The target is a cyclophilin-like protein from Exiguobacterium.

Target sequence: MQIEIDDHVVVLELEPNKTTELLRKTAPFTIKMDDLHGNEKFHYFEQSFPVDPKLVRLIEAGDVMMYQNNCLVIFYETLKPTTRYTRIGKIKDVEQLLPRLGHGSVEVRFF

Starting nanobody binder, numbered sequentially: QVQLQESGGGLVQPGGSLRLSCAASGTTIKNDIMGWYRQAPGKERELVASIKTPSYLYYAESVEGRFTISRDNVKNTLYLQMNSLKPEDTAMYYCRDYMYNSWGQGTQVTVSS

The two are predicted to dock like this:
């Protein structure tokens, strides 16, 4: 799966699970992602996804997670999580997106 | 249906404090990503603070160290404690629940000597 912010296209390597199977079938889509804590972008879908939330030891920049059953999260900083996530995947070459993932909202296309 | 009702605004002198409340009904807000926004006359609405978990919070630079966002899951209420208030904090303050894209009607905060 690929994602695009402005002119920058990178690969999202999906974790093989029931969540990502549905997410892939939902593509292509464009969402507005809001910022939280300067560490993540998030978007609440209107639909729910099948999930398997787990405590992850460490989140790294480029990790993509599902929070609850309908909130897609792109992390762009390293942190220790305080809640459970379902792993969606990891963005390759996330450094190309970092200038676009600062504070504020961003439009993200998934295809 | 989710409804959000803000309260606790008012007139306060510079350096004073207020606590805003956002009471939610129609759902539990326990794990929702939520935020406080403000809008001064003639300006765009801006994010002031947001919360995911008690230890995962965001503050705008202009309010960091002075404002504290919190949530009481028993009362199903979001709070904004505002200390060391300045005239530039004068605005209509809005509560938002991102999960439902829901907004309250707002509560006015006026900081004036």
């Amino acid at each position: 799966m690929q994602i695009e912010i402005d002119d920058h296209v990178v690969v999202l390597e999906l974790e093989p699970n029931k969540t990502t199977e549905l997410l892939r079938k939902t593509a292509p889509f464009t969402i507005k992602m809001d910022d939280l804590h300067g560490n993540e972008k998030f978007h609440y879908f209107e639909q729910s996804f099948p999930v398997d939330p787990k405590l992850v030891r460490l989140i790294e920049a480029g990790d993509v997670m599902m929070y609850q059953n309908n909130c897609l999260v792109i992390f762009y900083e390293t942190l220790k999580p305080t809640t459970r996530y379902t792993r969606i995947g990891k963005i390759k070459d996330v450094e190309q997106l970092l200038p676009r993932l600062g504070h504020g909202s961003v439009e993200v296309r998934f295809f | 249906q989710v409804q959000l009702q803000e309260s606790g605004g008012g007139l306060v002198q510079p350096g004073g404090s207020l606590r805003l409340s956002c009471a939610a009904s129609g759902t539990t807000i326990k794990n929702d990503i939520m935020g406080w926004y403000r809008q001064a006359p003639g300006k765009e609405r801006e994010l002031v603070a947001s919360i995911k978990t008690p230890s995962y919070l965001y503050y705008a630079e202009s309010v960091e160290g002075r404002f504290t966002i919190s949530r009481d899951n028993v009362k199903n209420t979001l709070y904004l404690q505002m200390n060391s208030l300045k005239p530039e904090d004068t605005a209509m303050y809005y509560c938002r629940d991102y999960m439902y894209n829901s907004w309250g009607q707002g509560t006015q905060v006026t900081v004036s000597s």

Every structure and binding outcome here is a computed prediction, not a laboratory measurement.

Q: The binder's Thr53, in CDR2, hydrogen-bonds to target Thr82 and rests against Thr83. What would you expect T53L to do to binding?

A: Probably weaken it greatly. No reliable complex is predicted, so the starting design remains the baseline. Leucine is bulkier and has no hydroxyl, which may suit this polar loop poorly.

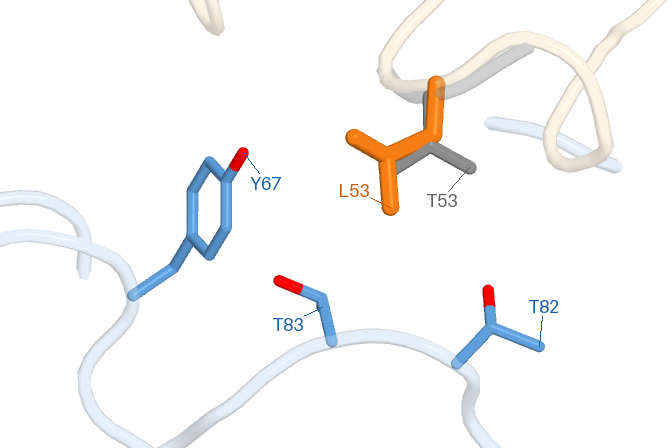
T53L beside target Tyr67, Thr82 and Thr83, with the old side chain gray, the new one orange and target residues blue. In every panel, a dashed line is a polar contact in that particular model; a bond that most other predictions lack is treated as absent in the text.

Q: In CDR2, Ser50 grazes target Leu36, while Lys52 lies against Leu36 and Tyr67, salt-bridges to Glu40 and hydrogen-bonds to Tyr85. CDR3's Tyr98 contacts target Asp34, Phe42 and Tyr44. Is predicted binding lower or higher after S50L+K52M+Y98F?

A: Much lower, with no dependable pose. Methionine keeps lysine's greasy length but cannot form its salt bridge, a plausible cost, though three simultaneous mutations leave the blame unassigned.

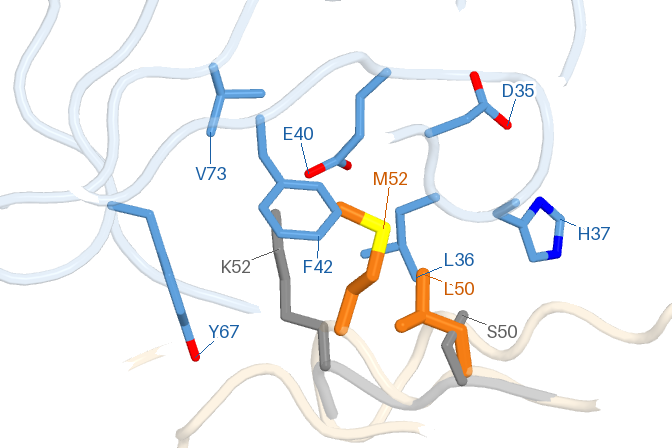
K52M and S50L on the baseline pose, near target Leu36, Glu40 and Tyr67.

Q: Ile33, in CDR1, nestles among target Leu36, Phe42, Tyr44 and Tyr67, its backbone hydrogen-bonding to Tyr44. The backbone of CDR2's Leu57 bonds to target His37. True or false: I33M+L57Y would impair recognition?

A: True, predicted recognition suffers badly and the docking becomes uncertain. Flexible methionine may fill the hydrophobic patch less snugly than branched isoleucine, but the new tyrosine could also be responsible.

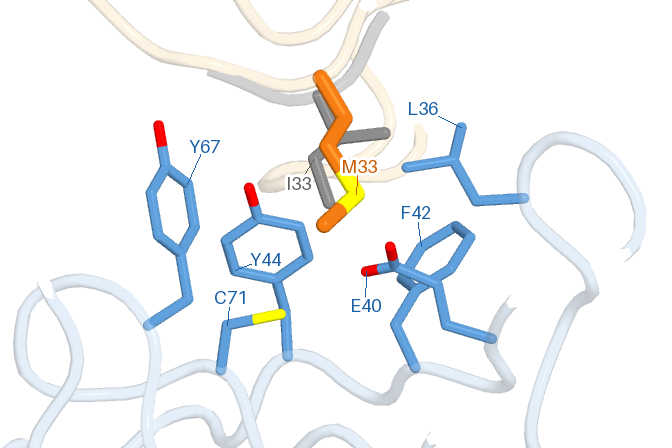
I33M among target Leu36, Phe42, Tyr44 and Tyr67.

Q: The binder's Ile33 and Tyr98 both lean on target Phe42 and Tyr44. Does the I33L+Y98F variant hold on as well as the baseline?

A: No, it is predicted to hold far less well, and no convincing complex emerges. Both swaps are conservative, suggesting that isoleucine's exact shape, tyrosine's hydroxyl or both matter here.

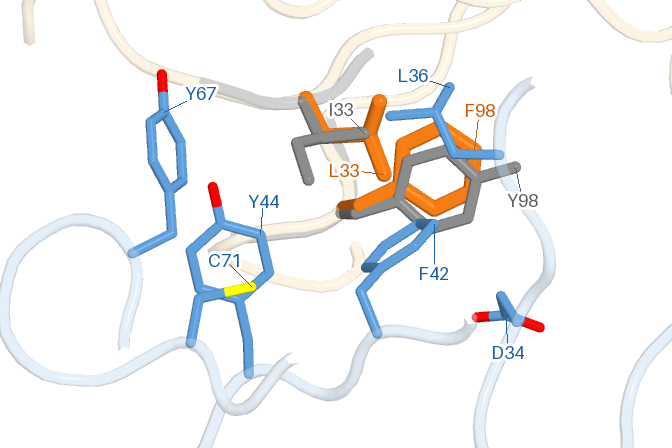
I33L and Y98F on the baseline pose, facing target Asp34, Phe42 and Tyr44.

Q: Ser50 brushes target Leu36, Leu57's backbone bonds to target His37, and CDR3's Met99 rests on target Tyr44. How would S50L+L57T+M99W change engagement?

A: It weakens predicted engagement sharply, leaving the binder's placement unresolved. Extra bulk at 50 or 99 might crowd the interface, although neither is separated from the change at 57.

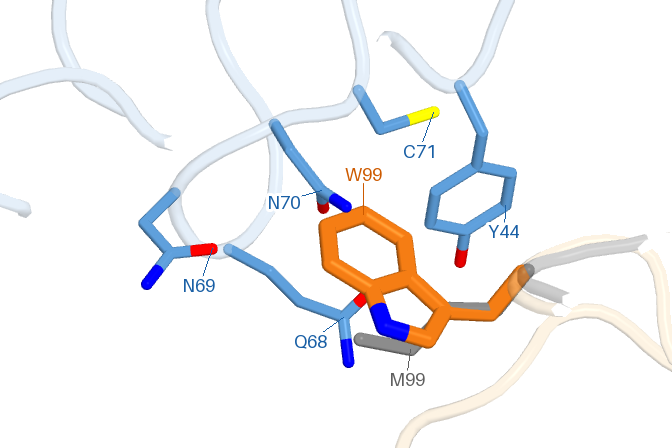
M99W on the baseline pose, near target Tyr44, Gln68 and Asn70.

Q: Asn31, in CDR1, makes backbone hydrogen bonds to target Tyr67 and Gln68. What should N31M do to binding strength?

A: Probably weaken it, and the modelled pose is unreliable. Methionine has the same backbone groups, so the contacts offer no direct explanation. Perhaps it favors a different loop shape.

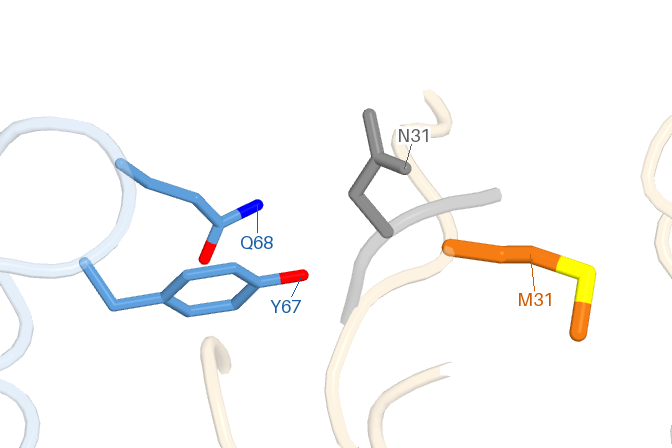
N31M on the baseline pose, beside target Tyr67 and Gln68.

Q: Lys52 pairs with target Glu40, CDR2's Tyr58 lies against target His37, and Tyr98 covers target Phe42 and Tyr44. Does K52S+Y58R+Y98R lower or raise binding?

A: Predicted binding is far lower, without a credible pose. Serine is too short and uncharged to replace lysine, and arginine may suit the aromatic patch poorly. Any of the three mutations could contribute.

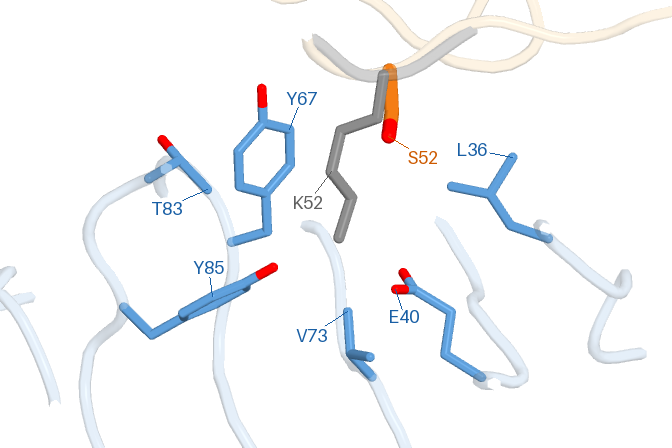
K52S on the baseline pose, near target Leu36, Glu40, Tyr67 and Tyr85.

Q: Ser50 skims target Leu36, Thr53 hydrogen-bonds to target Thr82, and CDR2's Ser55 just reaches that same threonine. Would S50D+T53A+S55I impair recognition?

A: Yes, severely, according to the prediction, which finds no trustworthy complex. Alanine removes the hydroxyl at 53, and aspartate brings negative charge toward a surface already bearing acids. Neither explanation is isolated.

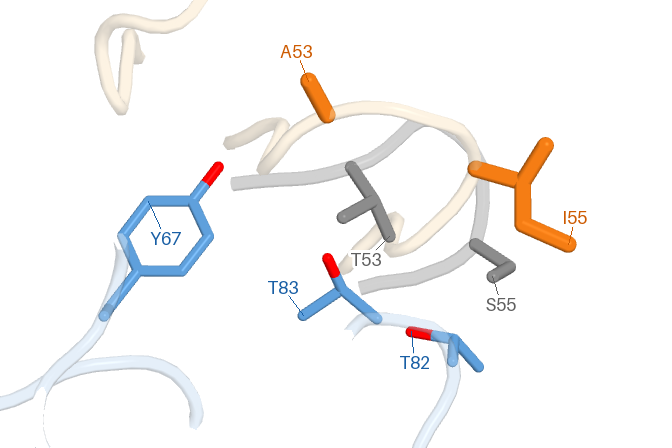
T53A and S55I beside target Thr82 and Thr83.

Q: Ile33 and Tyr98 share the target's Phe42 and Tyr44, with Tyr98 also reaching Asp34. Is the grip as good after I33V+Y98I?

A: No, the predicted grip is much poorer and the pose is in doubt. Both side chains shrink and an aromatic ring disappears, possibly leaving this hydrophobic surface underfilled.

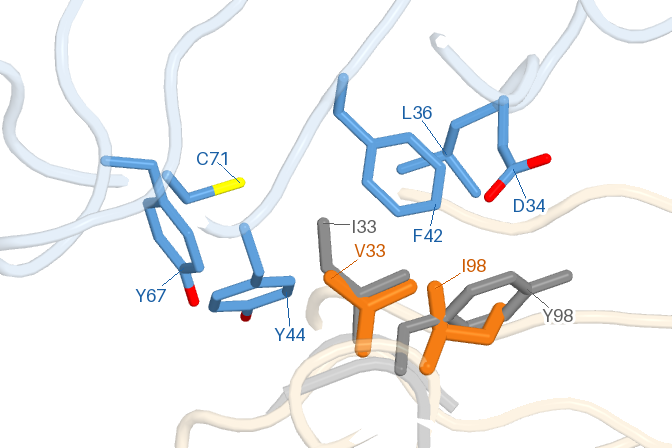
I33V and Y98I on the baseline pose, facing target Leu36, Phe42 and Tyr44.

Q: Ser55 lightly touches target Thr82. Its neighbor Tyr56 contacts target Leu36, His37 and Glu40, hydrogen-bonding to the last. What does S55Q+Y56V do to engagement?

A: It weakens it greatly in the prediction, with no settled binding mode. Valine's side chain cannot hydrogen-bond to this polar stretch, and glutamine may be too large at 55. The pair cannot be disentangled.

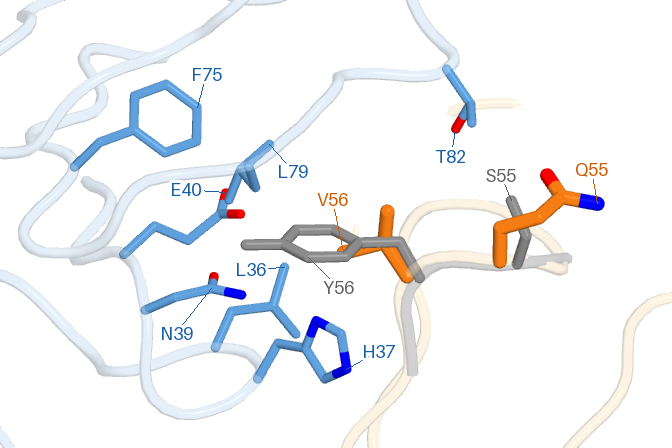
Y56V and S55Q near target His37, Glu40 and Thr82.

Q: Thr53 sits against the target's Thr82 and Thr83. What effect would you expect from T53N?

A: Probably much weaker binding, as no reliable pose is found. Asparagine is polar yet fares poorly, like leucine, so threonine's compact shape and hydroxyl placement seem to matter more than polarity alone.

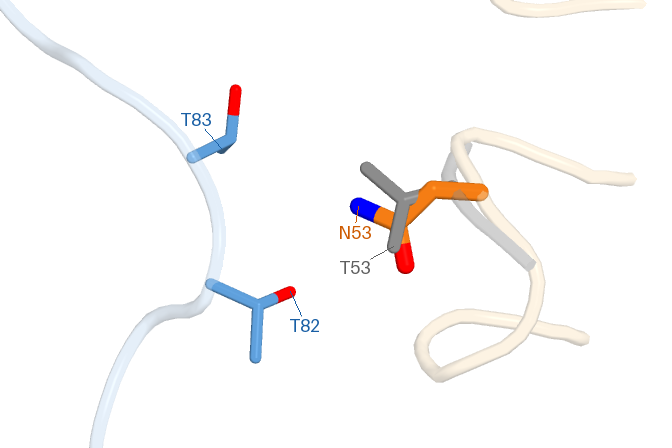
T53N beside target Thr82 and Thr83.

Q: Met99 lies against target Tyr44. Is binding lower or higher with M99L?

A: Lower, as modelled. Leucine still meets Tyr44, and binder Arg96 gains a salt bridge to target Asp34, but binder Asn31 loses its backbone bond to target Gln68. Leucine's branching may nudge the neighboring loops, at a cost the new bridge does not repay.

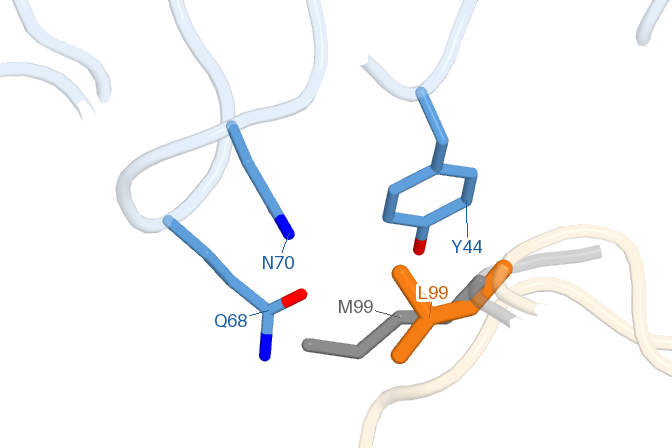
M99L near target Tyr44, Gln68 and Asn70.

Q: Asn31 bonds through its backbone to target Tyr67 and Gln68, and Leu57 does likewise to target His37. True or false: N31G+L57A would impair recognition?

A: True, predicted recognition falls steeply and the pose is uncertain. Backbone bonds can survive a side-chain swap, so the contacts don't explain this, and this variant alone cannot say which mutation is responsible.

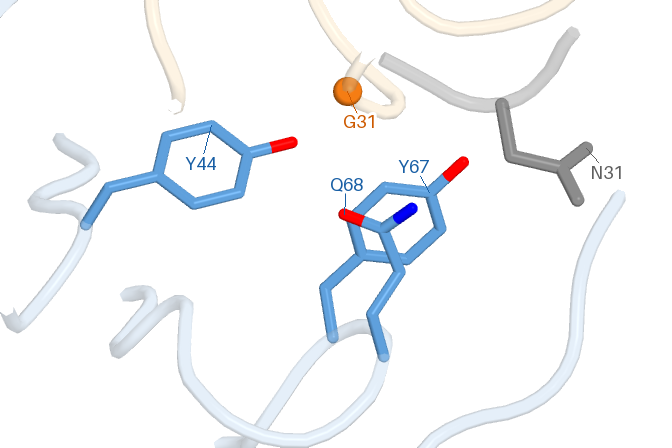
N31G on the baseline pose, near target Tyr44, Tyr67 and Gln68.

Q: Asp32, in CDR1, only grazes target Tyr44 and Gln68. Does the D32Y variant hold on as well as before?

A: Yes, about as well in the prediction, so the baseline stands. Tyrosine's contact is equally faint. Binder Arg96 gains a salt bridge to target Asp34 and Met99 reaches target Asn70, while Ile33 loses target Tyr67 and Thr53 its bond to target Thr82. These shifts may roughly cancel.

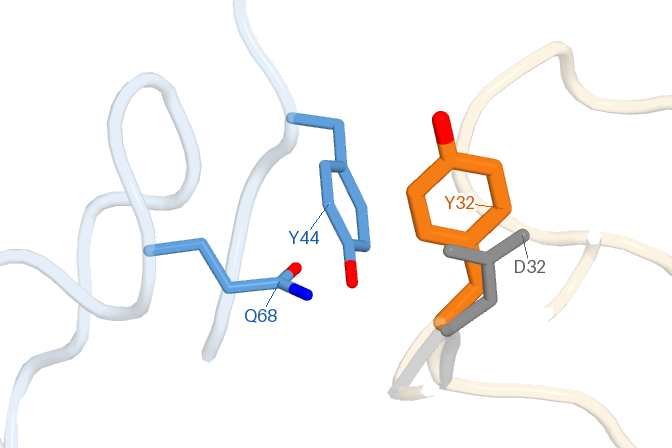
D32Y beside target Tyr44 and Gln68.

Q: Ser50 is just within reach of target Leu36, Tyr56 bonds to target Glu40, and Tyr98 lies over target Phe42 and Tyr44. How would S50W+Y56N+Y98I alter engagement?

A: Predicted engagement is far weaker, with no convincing placement. Tryptophan may not fit where serine sat, and two aromatic contacts change at once, so no single cause stands out.

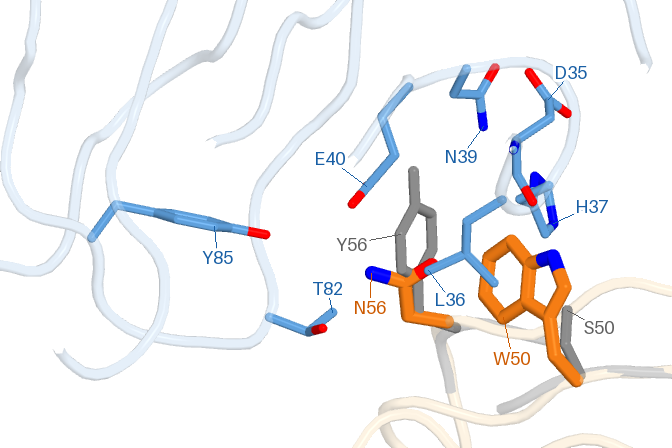
Y56N and S50W on the baseline pose, near target Leu36, His37 and Glu40.

Q: Tyr56 contacts target Leu36 and His37 and hydrogen-bonds to Glu40. What might Y56R do to binding?

A: Probably weaken it greatly, and no dependable complex appears. A nearby acid does not guarantee a salt bridge. Glu40 already pairs with binder Lys52, and a long second cation may fit poorly beside it.

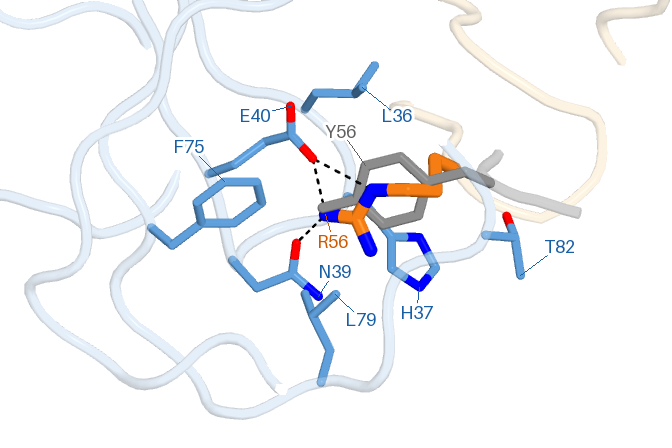
Y56R near target Leu36, His37 and Glu40.

Q: Asn31 hydrogen-bonds to target Tyr67 and Gln68 through its backbone. Is binding lower or higher with N31G alone?

A: Higher in the prediction, and this variant becomes the baseline. Both backbone bonds persist, although binder Ile33 loses contact with target Tyr67. Glycine may let the loop adopt a comfortable shape that methionine cannot. The earlier N31G+L57A setback now points toward L57A, alone or in combination.

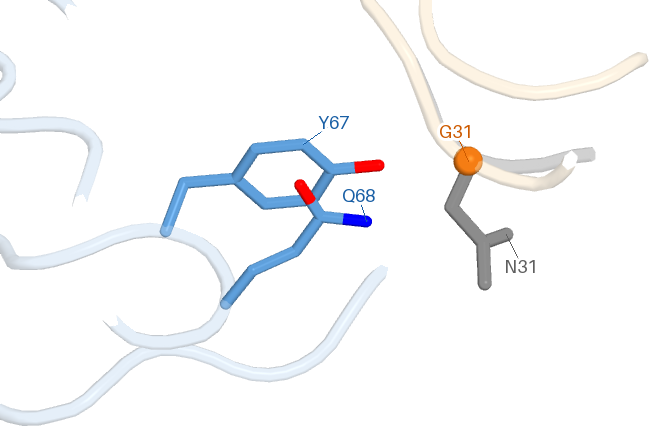
N31G beside target Tyr67 and Gln68.

Q: In this baseline, Tyr56 contacts target His37 and hydrogen-bonds to Glu40, while Tyr58 also rests on His37. Would Y56S+Y58K impair recognition?

A: No, predicted recognition improves, and both mutations join N31G in the baseline. Ser56 hydrogen-bonds to His37, and Lys58 lies along that histidine and bonds to its backbone. Binder Ser50 also gains a bond to His37, while Leu57 loses its own. This polar network may suit the target loop better than two rings, though neither mutation earns the credit alone.

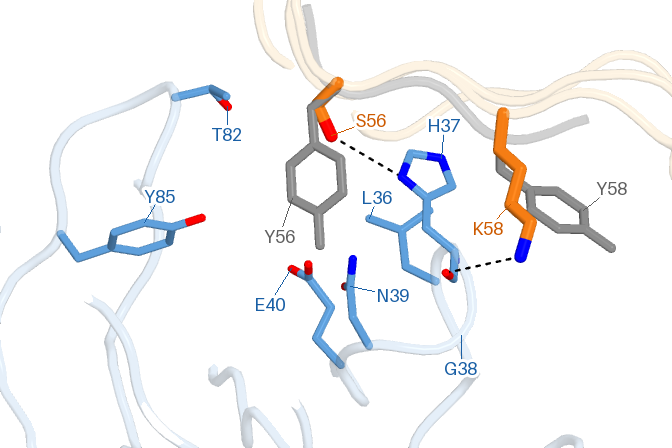
Y56S and Y58K near target His37, Gly38 and Glu40.

Q: Asp32 now brushes target Tyr44, Ser55 sits against target Thr82, and Met99 rests on Tyr44. Does D32H+S55G+M99A hold on as well as the baseline?

A: Yes, and it is predicted to do even better, so all three are kept. His32 grazes target Tyr44 and Gln68, Gly55 only skims Thr82, and Ala99 still meets Tyr44. Binder Lys30 gains a backbone bond to target Gln68. Smaller side chains at 55 and 99 may help the loops settle, but individual contributions are unknown.

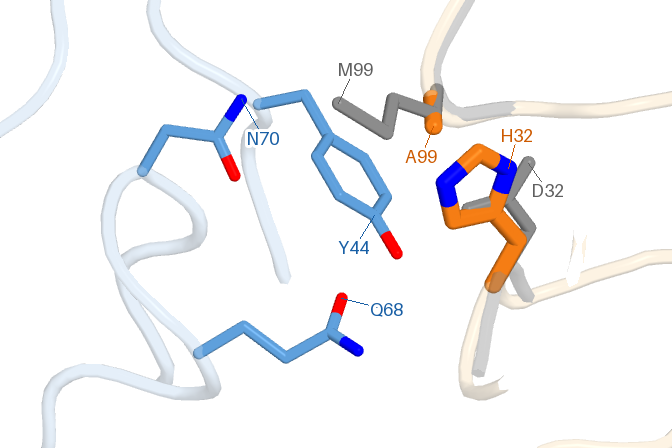
M99A and D32H near target Tyr44, Gln68 and Asn70.

The best design carries N31G+D32H+S55G+Y56S+Y58K+M99A. Its modelled interface is confident, and its predicted binding is far better than the starting design's.

Final sequence: QVQLQESGGGLVQPGGSLRLSCAASGTTIKGHIMGWYRQAPGKERELVASIKTPGSLKYAESVEGRFTISRDNVKNTLYLQMNSLKPEDTAMYYCRDYAYNSWGQGTQVTVSS

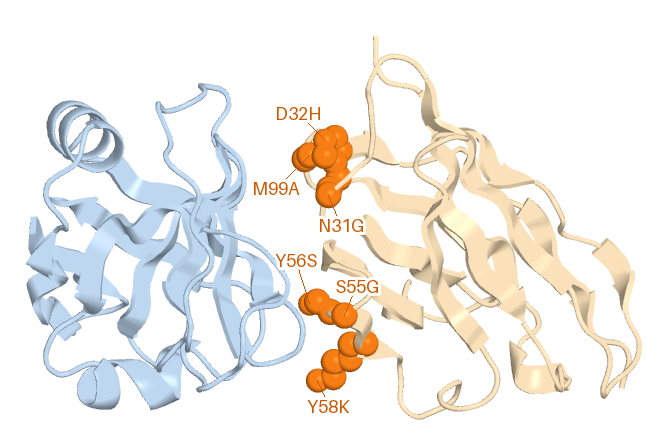
The final complex, with the target pale blue, the binder pale orange and mutated side chains as orange spheres.

What does this target want? The predictions favor keeping binder Ile33 and Tyr98 on the hydrophobic strand surface around target Phe42 and Tyr44, and binder Lys52 reaching past target Leu36 and Tyr67 to Glu40 and Tyr85. Every variant altering these fares poorly, though always with several mutations at once. The evidence is more direct for compact, hydroxyl-bearing Thr53 against target Thr82 and Thr83, where leucine and asparagine each hurt alone.

Around that core, the predictions favor hydrogen-bonding partners for target His37, namely binder Ser50, Ser56 and Lys58, and glycine at 31, where CDR1 meets target Tyr67 and Gln68 through its backbone. Small residues at 55 and 99 work as part of a combination, and position 32 tolerates rings. Avoid methionine at 31, arginine at 56 and leucine at 99, and be cautious about enlarging Ser50 or replacing Leu57, changes seen only in combinations with poor predicted binding.